# Substitutions in a nanobody designed against a Crenobacter HemN C-terminal domain-containing protein

Target, the HemN C-terminal domain-containing protein from Crenobacter: MPYFVDTLIAGQQRPDEATRLRRQKFTLALLEALDECAVHGMPATLFINACTPYGLRPPDAERFLAELTGQGLIAACEGTLKITLAGQHQRAQLAAHLS

Starting nanobody, numbered sequentially along the chain: QVQLVESGGGLVQAGGSLRLSCAASGNVLPSGTVGWYRQTPGSQRELVATIRSSKRSEAGNTNYVDSVKGRFTISGDNAKNTVYLQMSSLKPEDTAVYYCNLKFKLKYIGSDYDYWGQGTQVTVSS

A model of the two together, with the target as the first chain:
Amino acid sequence: MPYFVDTLIAGQQRPDEATRLRRQKFTLALLEALDECAVHGMPATLFINACTPYGLRPPDAERFLAELTGQGLIAACEGTLKITLAGQHQRAQLAAHLS
Amino acid sequence: QVQLVESGGGLVQAGGSLRLSCAASGNVLPSGTVGWYRQTPGSQRELVATIRSSKRSEAGNTNYVDSVKGRFTISGDNAKNTVYLQMSSLKPEDTAVYYCNLKFKLKYIGSDYDYWGQGTQVTVSS
């Protein structure tokens, strides 16, 4: 069964397995980082800057965050990101699959 | 923008104490490892101490270079988004510019990103 984020992205394009796995890893990395920040949240710029050397350029990282926000996995307020209940469910599913 | 701002440096007599502070813009400390480094002219930056904490571990994991063990203490205050270096029993050889570093890692993509402050001078006179 495809992961939620991969299914949405793959519905528009059919990326190879390595590309799909990489996007799953970015998704899990973000959701785990937000889980660690709990009620404090995390600045969106921290994630965007950390991703750039690893192949997710700032415009693409912003689009990625907007997609996760639109899916209800994260929420953004004044540049601060927080994980939602749905995001926690997706985090647990991704962590189990990728372990 | 993520920024790190050090403060608390200055001139102090040998045997004295200082507390350095590293304030981060935004709430970044629960997700990263904060380190204090120091540098003298003509040398590479030297690690002094690190602290890593998360919401799952309130105590935090600390490490020190041997030359400061027992004299320096690193600690954090997540509510203030600040990390401290309490320096005691200072010696002239502790004289350096002290830098705060935040190392942010994204576990599943191998990202290892560094943020550095501007540095604060510590001068220990005999």
């Amino acid at each position: 069964m495809p992961y939620f984020v991969d299914t949405l992205i793959a519905g528009q394009q059919r990326p190879d397995e390595a590309t799909r796995l990489r996007r799953q890893k970015f998704t899990l990395a973000l959701l785990e980082a937000l889980d660690e920040c709990a009620v404090h949240g995390m600045p969106a710029t921290l994630f965007i800057n950390a991703c750039t050397p690893y192949g997710l350029r700032p415009p693409d990282a912003e689009r990625f965050l907007a997609e996760l926000t639109g899916q209800g996995l994260i929420a953004a307020c004044e540049g601060t990101l927080k994980i939602t209940l749905a995001g926690q469910h997706q985090r647990a599913q991704l962590a189990a699959h990728l372990s | 923008q993520v920024q790190l701002v050090e403060s608390g440096g200055g001139l102090v007599q040998a045997g004295g104490s200082l507390r350095l502070s590293c304030a981060a813009s935004g709430n970044v400390l629960p997700s990263g490892t904060v380190g204090w480094y120091r540098q003298t002219p003509g040398s590479q930056r030297e690690l002094v101490a690190t602290i890593r904490s998360s919401k799952r571990s309130e105590a935090g994991n600390t490490n020190y270079v041997d030359s400061v063990k027992g004299r320096f203490t690193i600690s954090g205050d997540n509510a203030k988004n600040t990390v401290y270096l309490q320096m005691s029993s200072l010696k002239p050889e502790d004289t350096a510019v002290y830098y705060c570093n935040l190392k942010f890692k994204l576990k599943y993509i191998g990202s290892d990103y560094d943020y550095w402050g501007q540095g604060t001078q510590v001068t220990v006179s005999s």

All structures and binding outcomes here came from computational prediction, and none was measured.

(1) The first candidate carried I109V and D112E in CDR3. I109 had packed against target K25 and F26, while D112 only grazed target Y54. Predicted binding was essentially unchanged, and the starting design remained the parent sequence. V109 and E112 kept the same contacts, which probably explains why these conservative substitutions mattered so little.

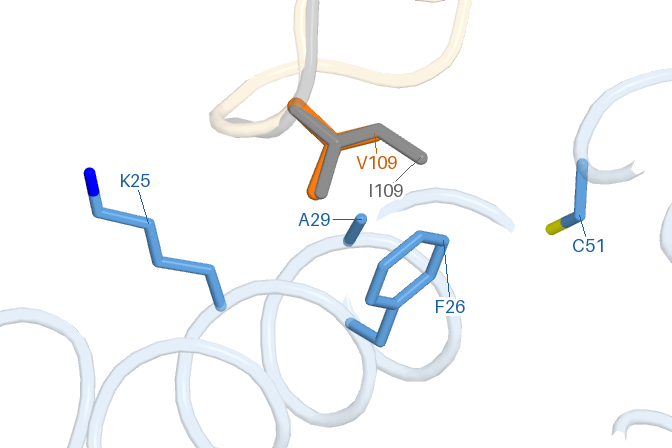
I109V beside target K25 and F26, with the old side chain gray, the new one orange and target residues blue. The close-ups each come from a single predicted structure, whose polar contacts are dashed; the text follows the consensus of the predictions, so the two can differ.

(2) K55Y in CDR2 was combined with I109Y, G110I and S111V. K55 had formed a salt bridge with target D35 and rested on E36. I109 lay against target K25 and F26, G110 was marginally near Y54, and S111 touched Y54 and hydrogen-bonded to the A50 backbone. Computed binding went down sharply, and no reliable pose emerged. Losing both a positive charge and the serine hydroxyl may have contributed, as may crowding in the loop.

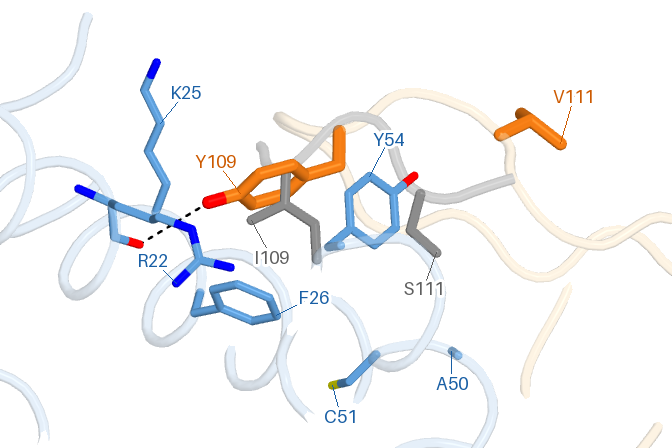
I109Y and S111V near target K25, F26, A50 and Y54.

(3) I109V was paired with N27W in CDR1. I109 had contacted target K25 and F26, and N27 lay at the fringe of H40, G41 and P43. The calculation strongly disfavored this candidate and could not place it with confidence. Since V109 had been tolerated in candidate 1, the bulky tryptophan was the likelier cause.

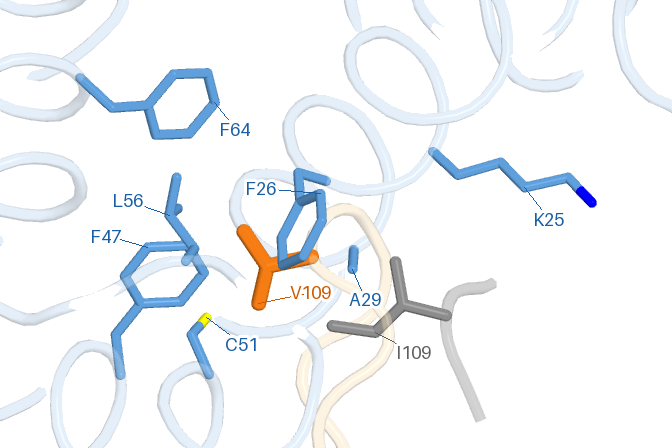
I109V laid onto the parent pose, near target K25, F26 and A29.

(4) K55D reversed the charge facing target D35 and E36, and F104I replaced a CDR3 ring that had packed on target A33, M42, L46 and A50. A much weaker binder was expected, with no dependable pose. Aspartate would plausibly repel the acidic pair, and isoleucine might underfill the hydrophobic patch.

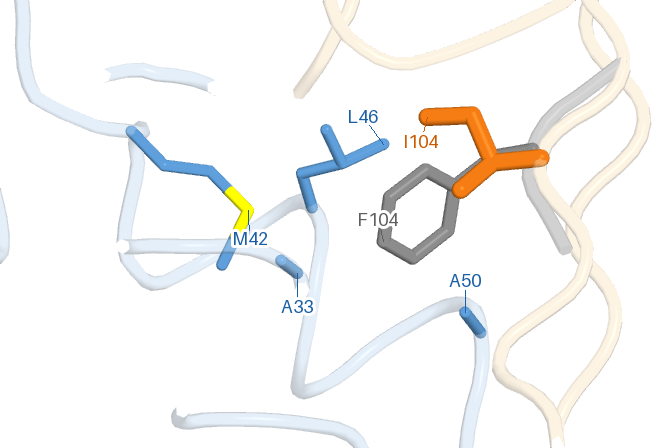
F104I laid onto the parent pose, with target A33, M42, L46 and A50.

(5) This candidate contained N27D, at the edge of target H40, G41 and P43, and F104L, on the patch around target M42 and L46. Predicted binding was greatly reduced and the pose was uncertain. Leucine is hydrophobic but may lack the ring's breadth, although the added charge could also have been responsible.

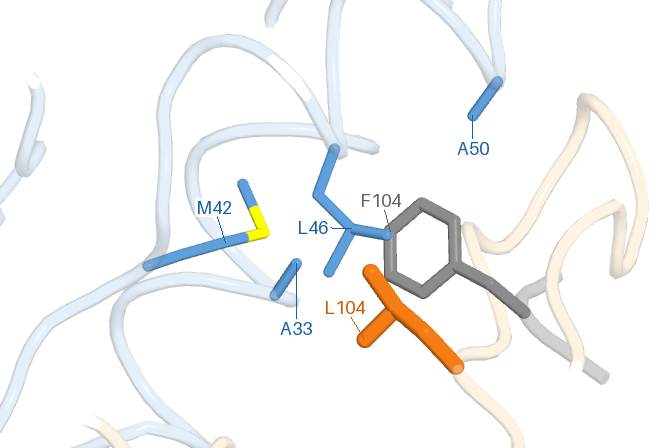
F104L with target A33, M42, L46 and A50.

(6) R56S, F104Q, L106Y and K107Y were made together. R56 had formed salt bridges with target D35 and E36, though close to the like-charged R91. F104 covered the hydrophobic patch, L106 packed on target A29, F47 and A50, and K107 scarcely reached E32. The candidate was predicted to bind far more weakly, without a credible pose. Both charge pairing and nonpolar packing were probably disturbed.

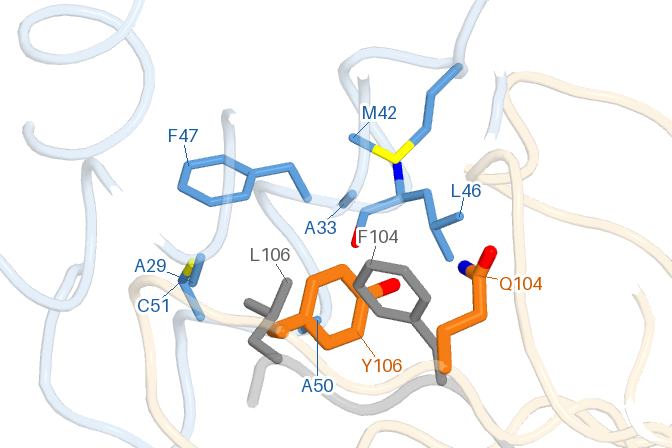
L106Y and F104Q laid onto the parent pose, near target A29, M42, L46, F47 and A50.

(7) K107N, Y108N, I109Y and G110L rewrote a stretch of CDR3. Y108 had rested on target L28 and E32, and I109 on K25 and F26, whereas K107 and G110 only brushed the target. Computed binding went down steeply, and the placement was unreliable. A polar residue at 108 and extra bulk at 109 and 110 may have fitted the target helix poorly.

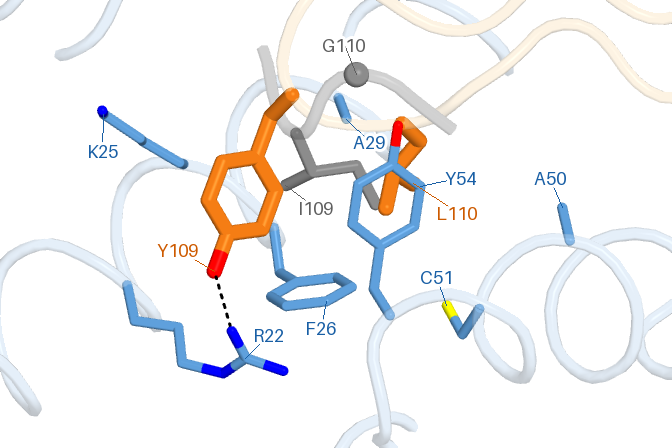
I109Y and G110L near target K25, F26 and Y54.

(8) N27S, F104L, I109L and S111I altered the slight contact near target H40, the packing around M42 and against F26, and the hydrogen bond to the A50 backbone. This combination was heavily disfavored by the calculation and gave no trustworthy pose. Removal of the ring and the hydroxyl was a plausible, but unisolated, cause.

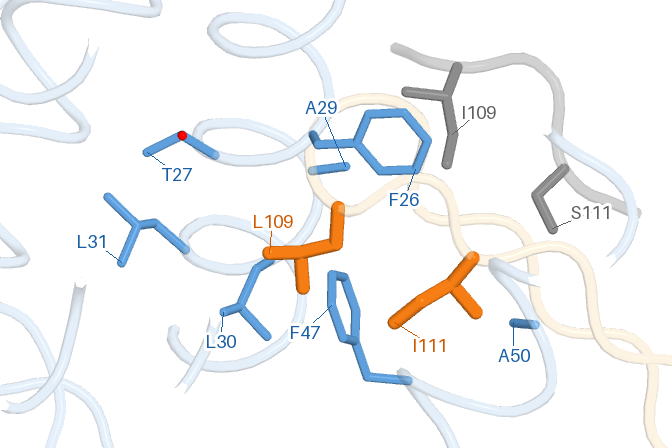
I109L and S111I laid onto the parent pose, near target F26, A29, F47 and A50.

(9) F104L was combined with S111A. The old residues had met the target on either side of A50, F104 reaching M42 and L46, and S111 reaching Y54. Predicted binding was reduced, again without a secure pose, and the starting design was still the parent sequence. Alanine cannot supply the serine's hydrogen bond, and leucine probably covered less surface.

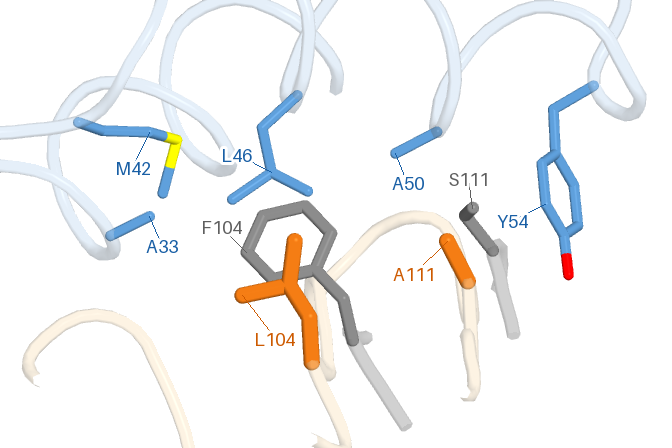
F104L and S111A with target A33, M42, L46, A50 and Y54.

(10) K55R and K107R exchanged two lysines, the first paired with target D35 and resting on E36, the second barely reaching E32. Computed binding went up, and this candidate became the parent sequence. R55 kept the D35 salt bridge and R107 formed one with target E32, perhaps through arginine's longer reach. Binder S31 gained packing on target M42, and binder Y113 a hydrogen bond to the A50 backbone, although binder R56 lost its salt bridge to E36.

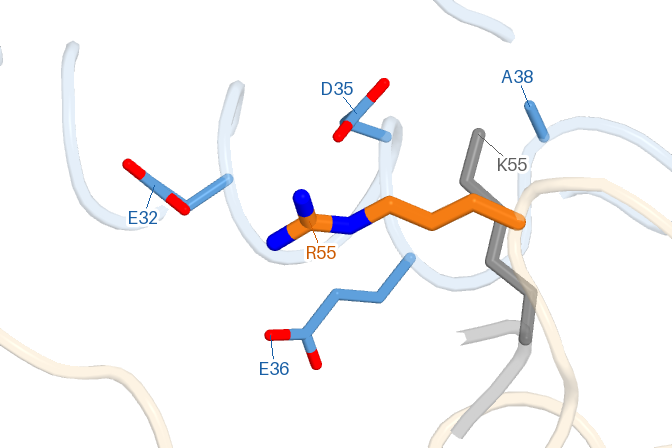
K55R beside target E32, D35 and E36.

(11) V28A, P30S and S31A in CDR1 accompanied Y108V. In the parent sequence these residues had touched, respectively, target L46, H40, M42, and the K25, L28 and E32 group. The candidate was expected to be a stronger binder, and all four substitutions were carried forward. A28 lay on target P43, S30 hydrogen-bonded to the G41 backbone, A31 stayed on M42, and V108 packed on K25, L28 and A29. Smaller side chains may have let the loops settle better, though no single substitution could be credited.

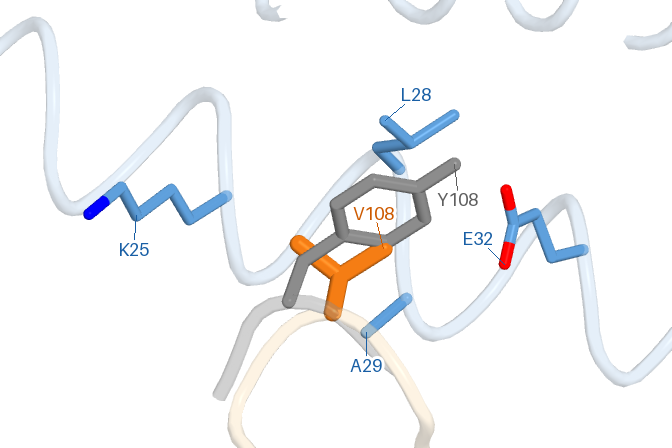
Y108V with target K25, L28, A29 and E32.

(12) S30D and S111F replaced two serines that had hydrogen-bonded to the target backbone, at G41 and A50 respectively. Predicted binding was markedly reduced. D30 only skimmed target C37 and H40. F111 packed on target F26, C51 and Y54, but its hydrogen bond was gone and binder L106 lost contact with A50. The added nonpolar contact apparently could not offset these losses.

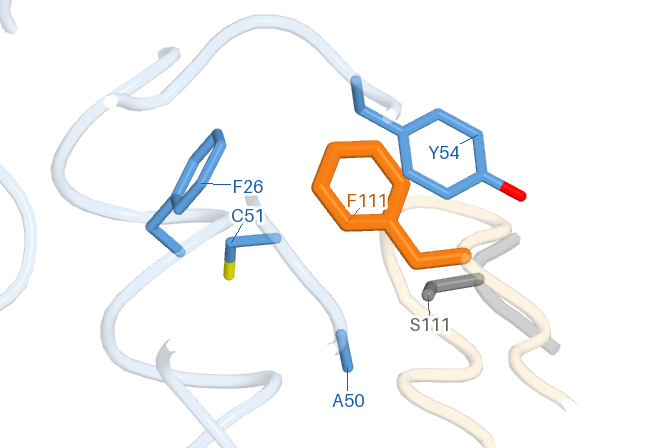
S111F among target F26, A50, C51 and Y54.

(13) F104I and Y113I removed two aromatic rings, one spanning target A33, M42, L46 and A50, the other lying on N49 and A50. The calculation disfavored the pair by a wide margin. I104 retained only target L46, while I113 touched A50 and Y54. The shrunken contact at 104 suggested that a branched aliphatic residue could not span the patch.

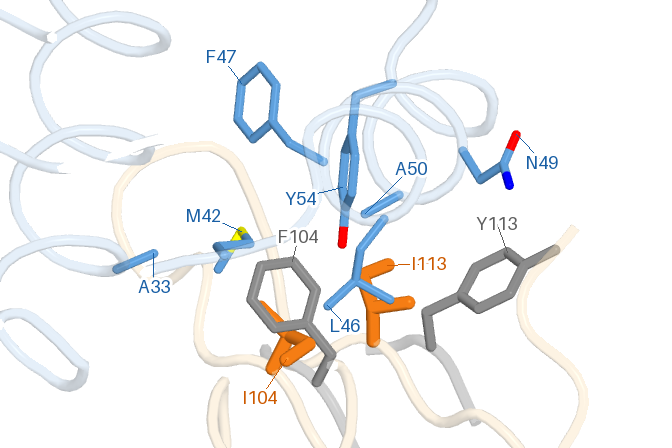
F104I and Y113I with target A33, M42, L46, N49, A50 and Y54.

(14) S30D was joined by Y113R. S30 had bonded to the target G41 backbone, and Y113 had packed on N49 and A50. Computed binding held about level, and the parent sequence was retained. D30 lost the hydrogen bond, while R113 stayed on target A50 and bonded to the N49 backbone. Unless these effects cancelled, both positions were tolerant, pointing to S111F as the main liability in candidate 12.

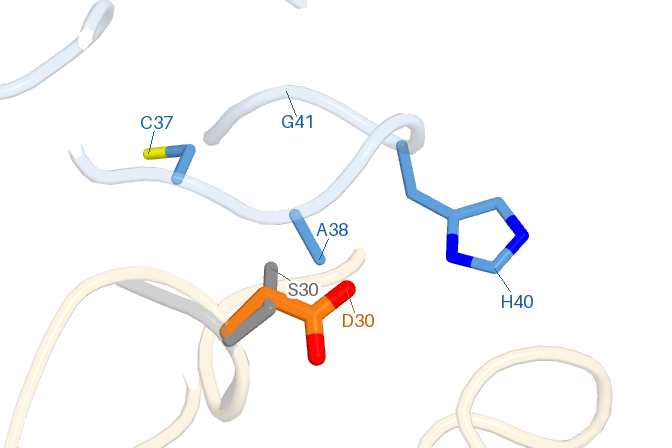
S30D near target C37, H40 and G41.

(15) S53T in CDR2 and D112S in CDR3 changed residues with no persistent target contact. Predicted binding was improved, and the candidate became the parent sequence. Neither new residue contacted the target steadily, but binder R55 gained a backbone-to-backbone hydrogen bond with target E36. The contacts did not fully explain the result, which may have reflected loop shape or the removal of a negative charge.

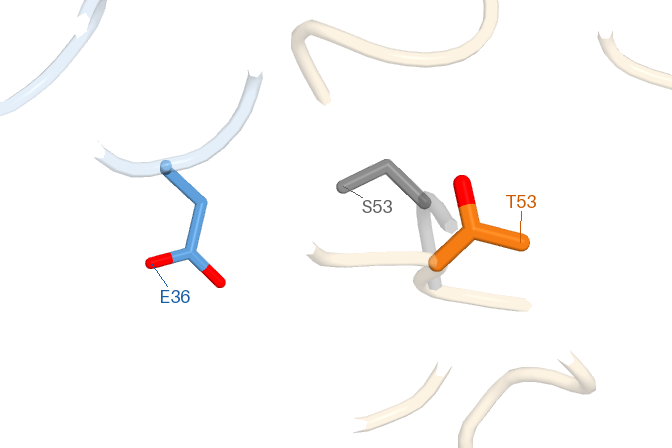
S53T with target E36.

(16) N27R, F104W, V108G and S111G were introduced together. N27 had hydrogen-bonded to the target H40 backbone, F104 covered the hydrophobic patch, V108 packed on K25, L28 and A29, and S111 bonded to A50. A far weaker binder was expected. R27 added a hydrogen bond to target H40 and W104 additionally reached F47, but G108 and G111 lost nearly all contact, and binder L106 left A50. The glycines probably cost packing and loop rigidity, although tryptophan may also have displaced its neighbors.

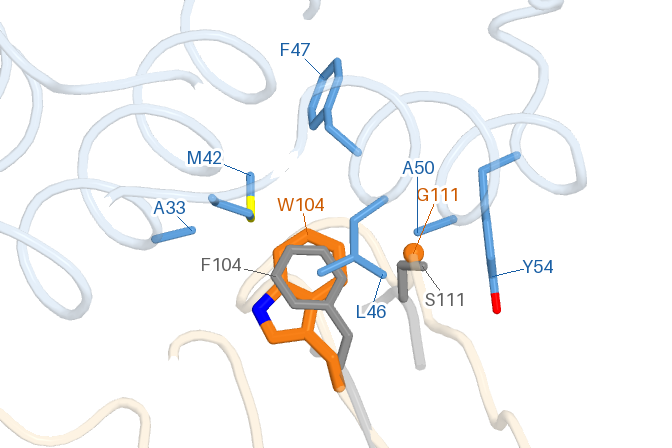
F104W and S111G with target A33, M42, L46, F47, A50 and Y54.

Candidate 15 was the best overall. It carried V28A, P30S, S31A, S53T, K55R, K107R, Y108V and D112S, had a confidently modelled interface, and was predicted to bind much more tightly than the starting design.

Final sequence: QVQLVESGGGLVQAGGSLRLSCAASGNALSAGTVGWYRQTPGSQRELVATIRTSRRSEAGNTNYVDSVKGRFTISGDNAKNTVYLQMSSLKPEDTAVYYCNLKFKLRVIGSSYDYWGQGTQVTVSS

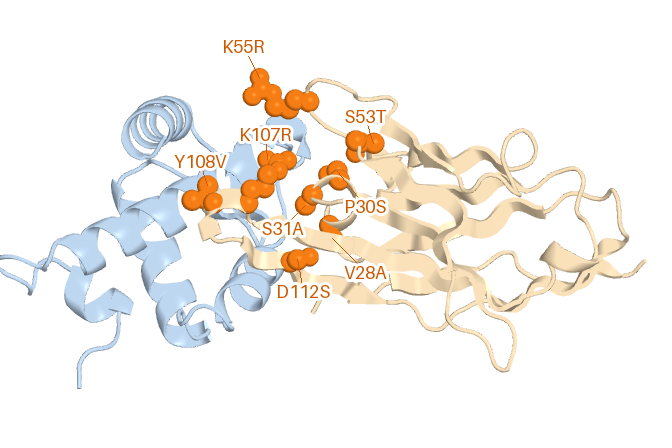
The whole final complex, with the target pale blue, the binder pale orange and side chains differing from the start as orange spheres.

For this target, the predictions favored hydrophobic CDR3 side chains on the helical face: F104 on target A33, M42, L46 and A50, L106 on A29, F47 and A50, and compact branched residues at 108 and 109 around K25 to A29. Serine suited position 111, where it bonded to the target A50 backbone. Arginine at 55 suited the acidic D35 and E36, while the R107 salt bridge was not among the final model's main contacts. In CDR1, small residues at 28 and 31 fitted target P43 and M42, with N27 bonding to H40. Binder positions 30, 112 and 113 appeared more permissive. The predictions argued against replacing F104 or S111, removing the positive charge at 55, or placing tyrosine at 109, since every candidate that did so was disfavored, though always alongside other substitutions.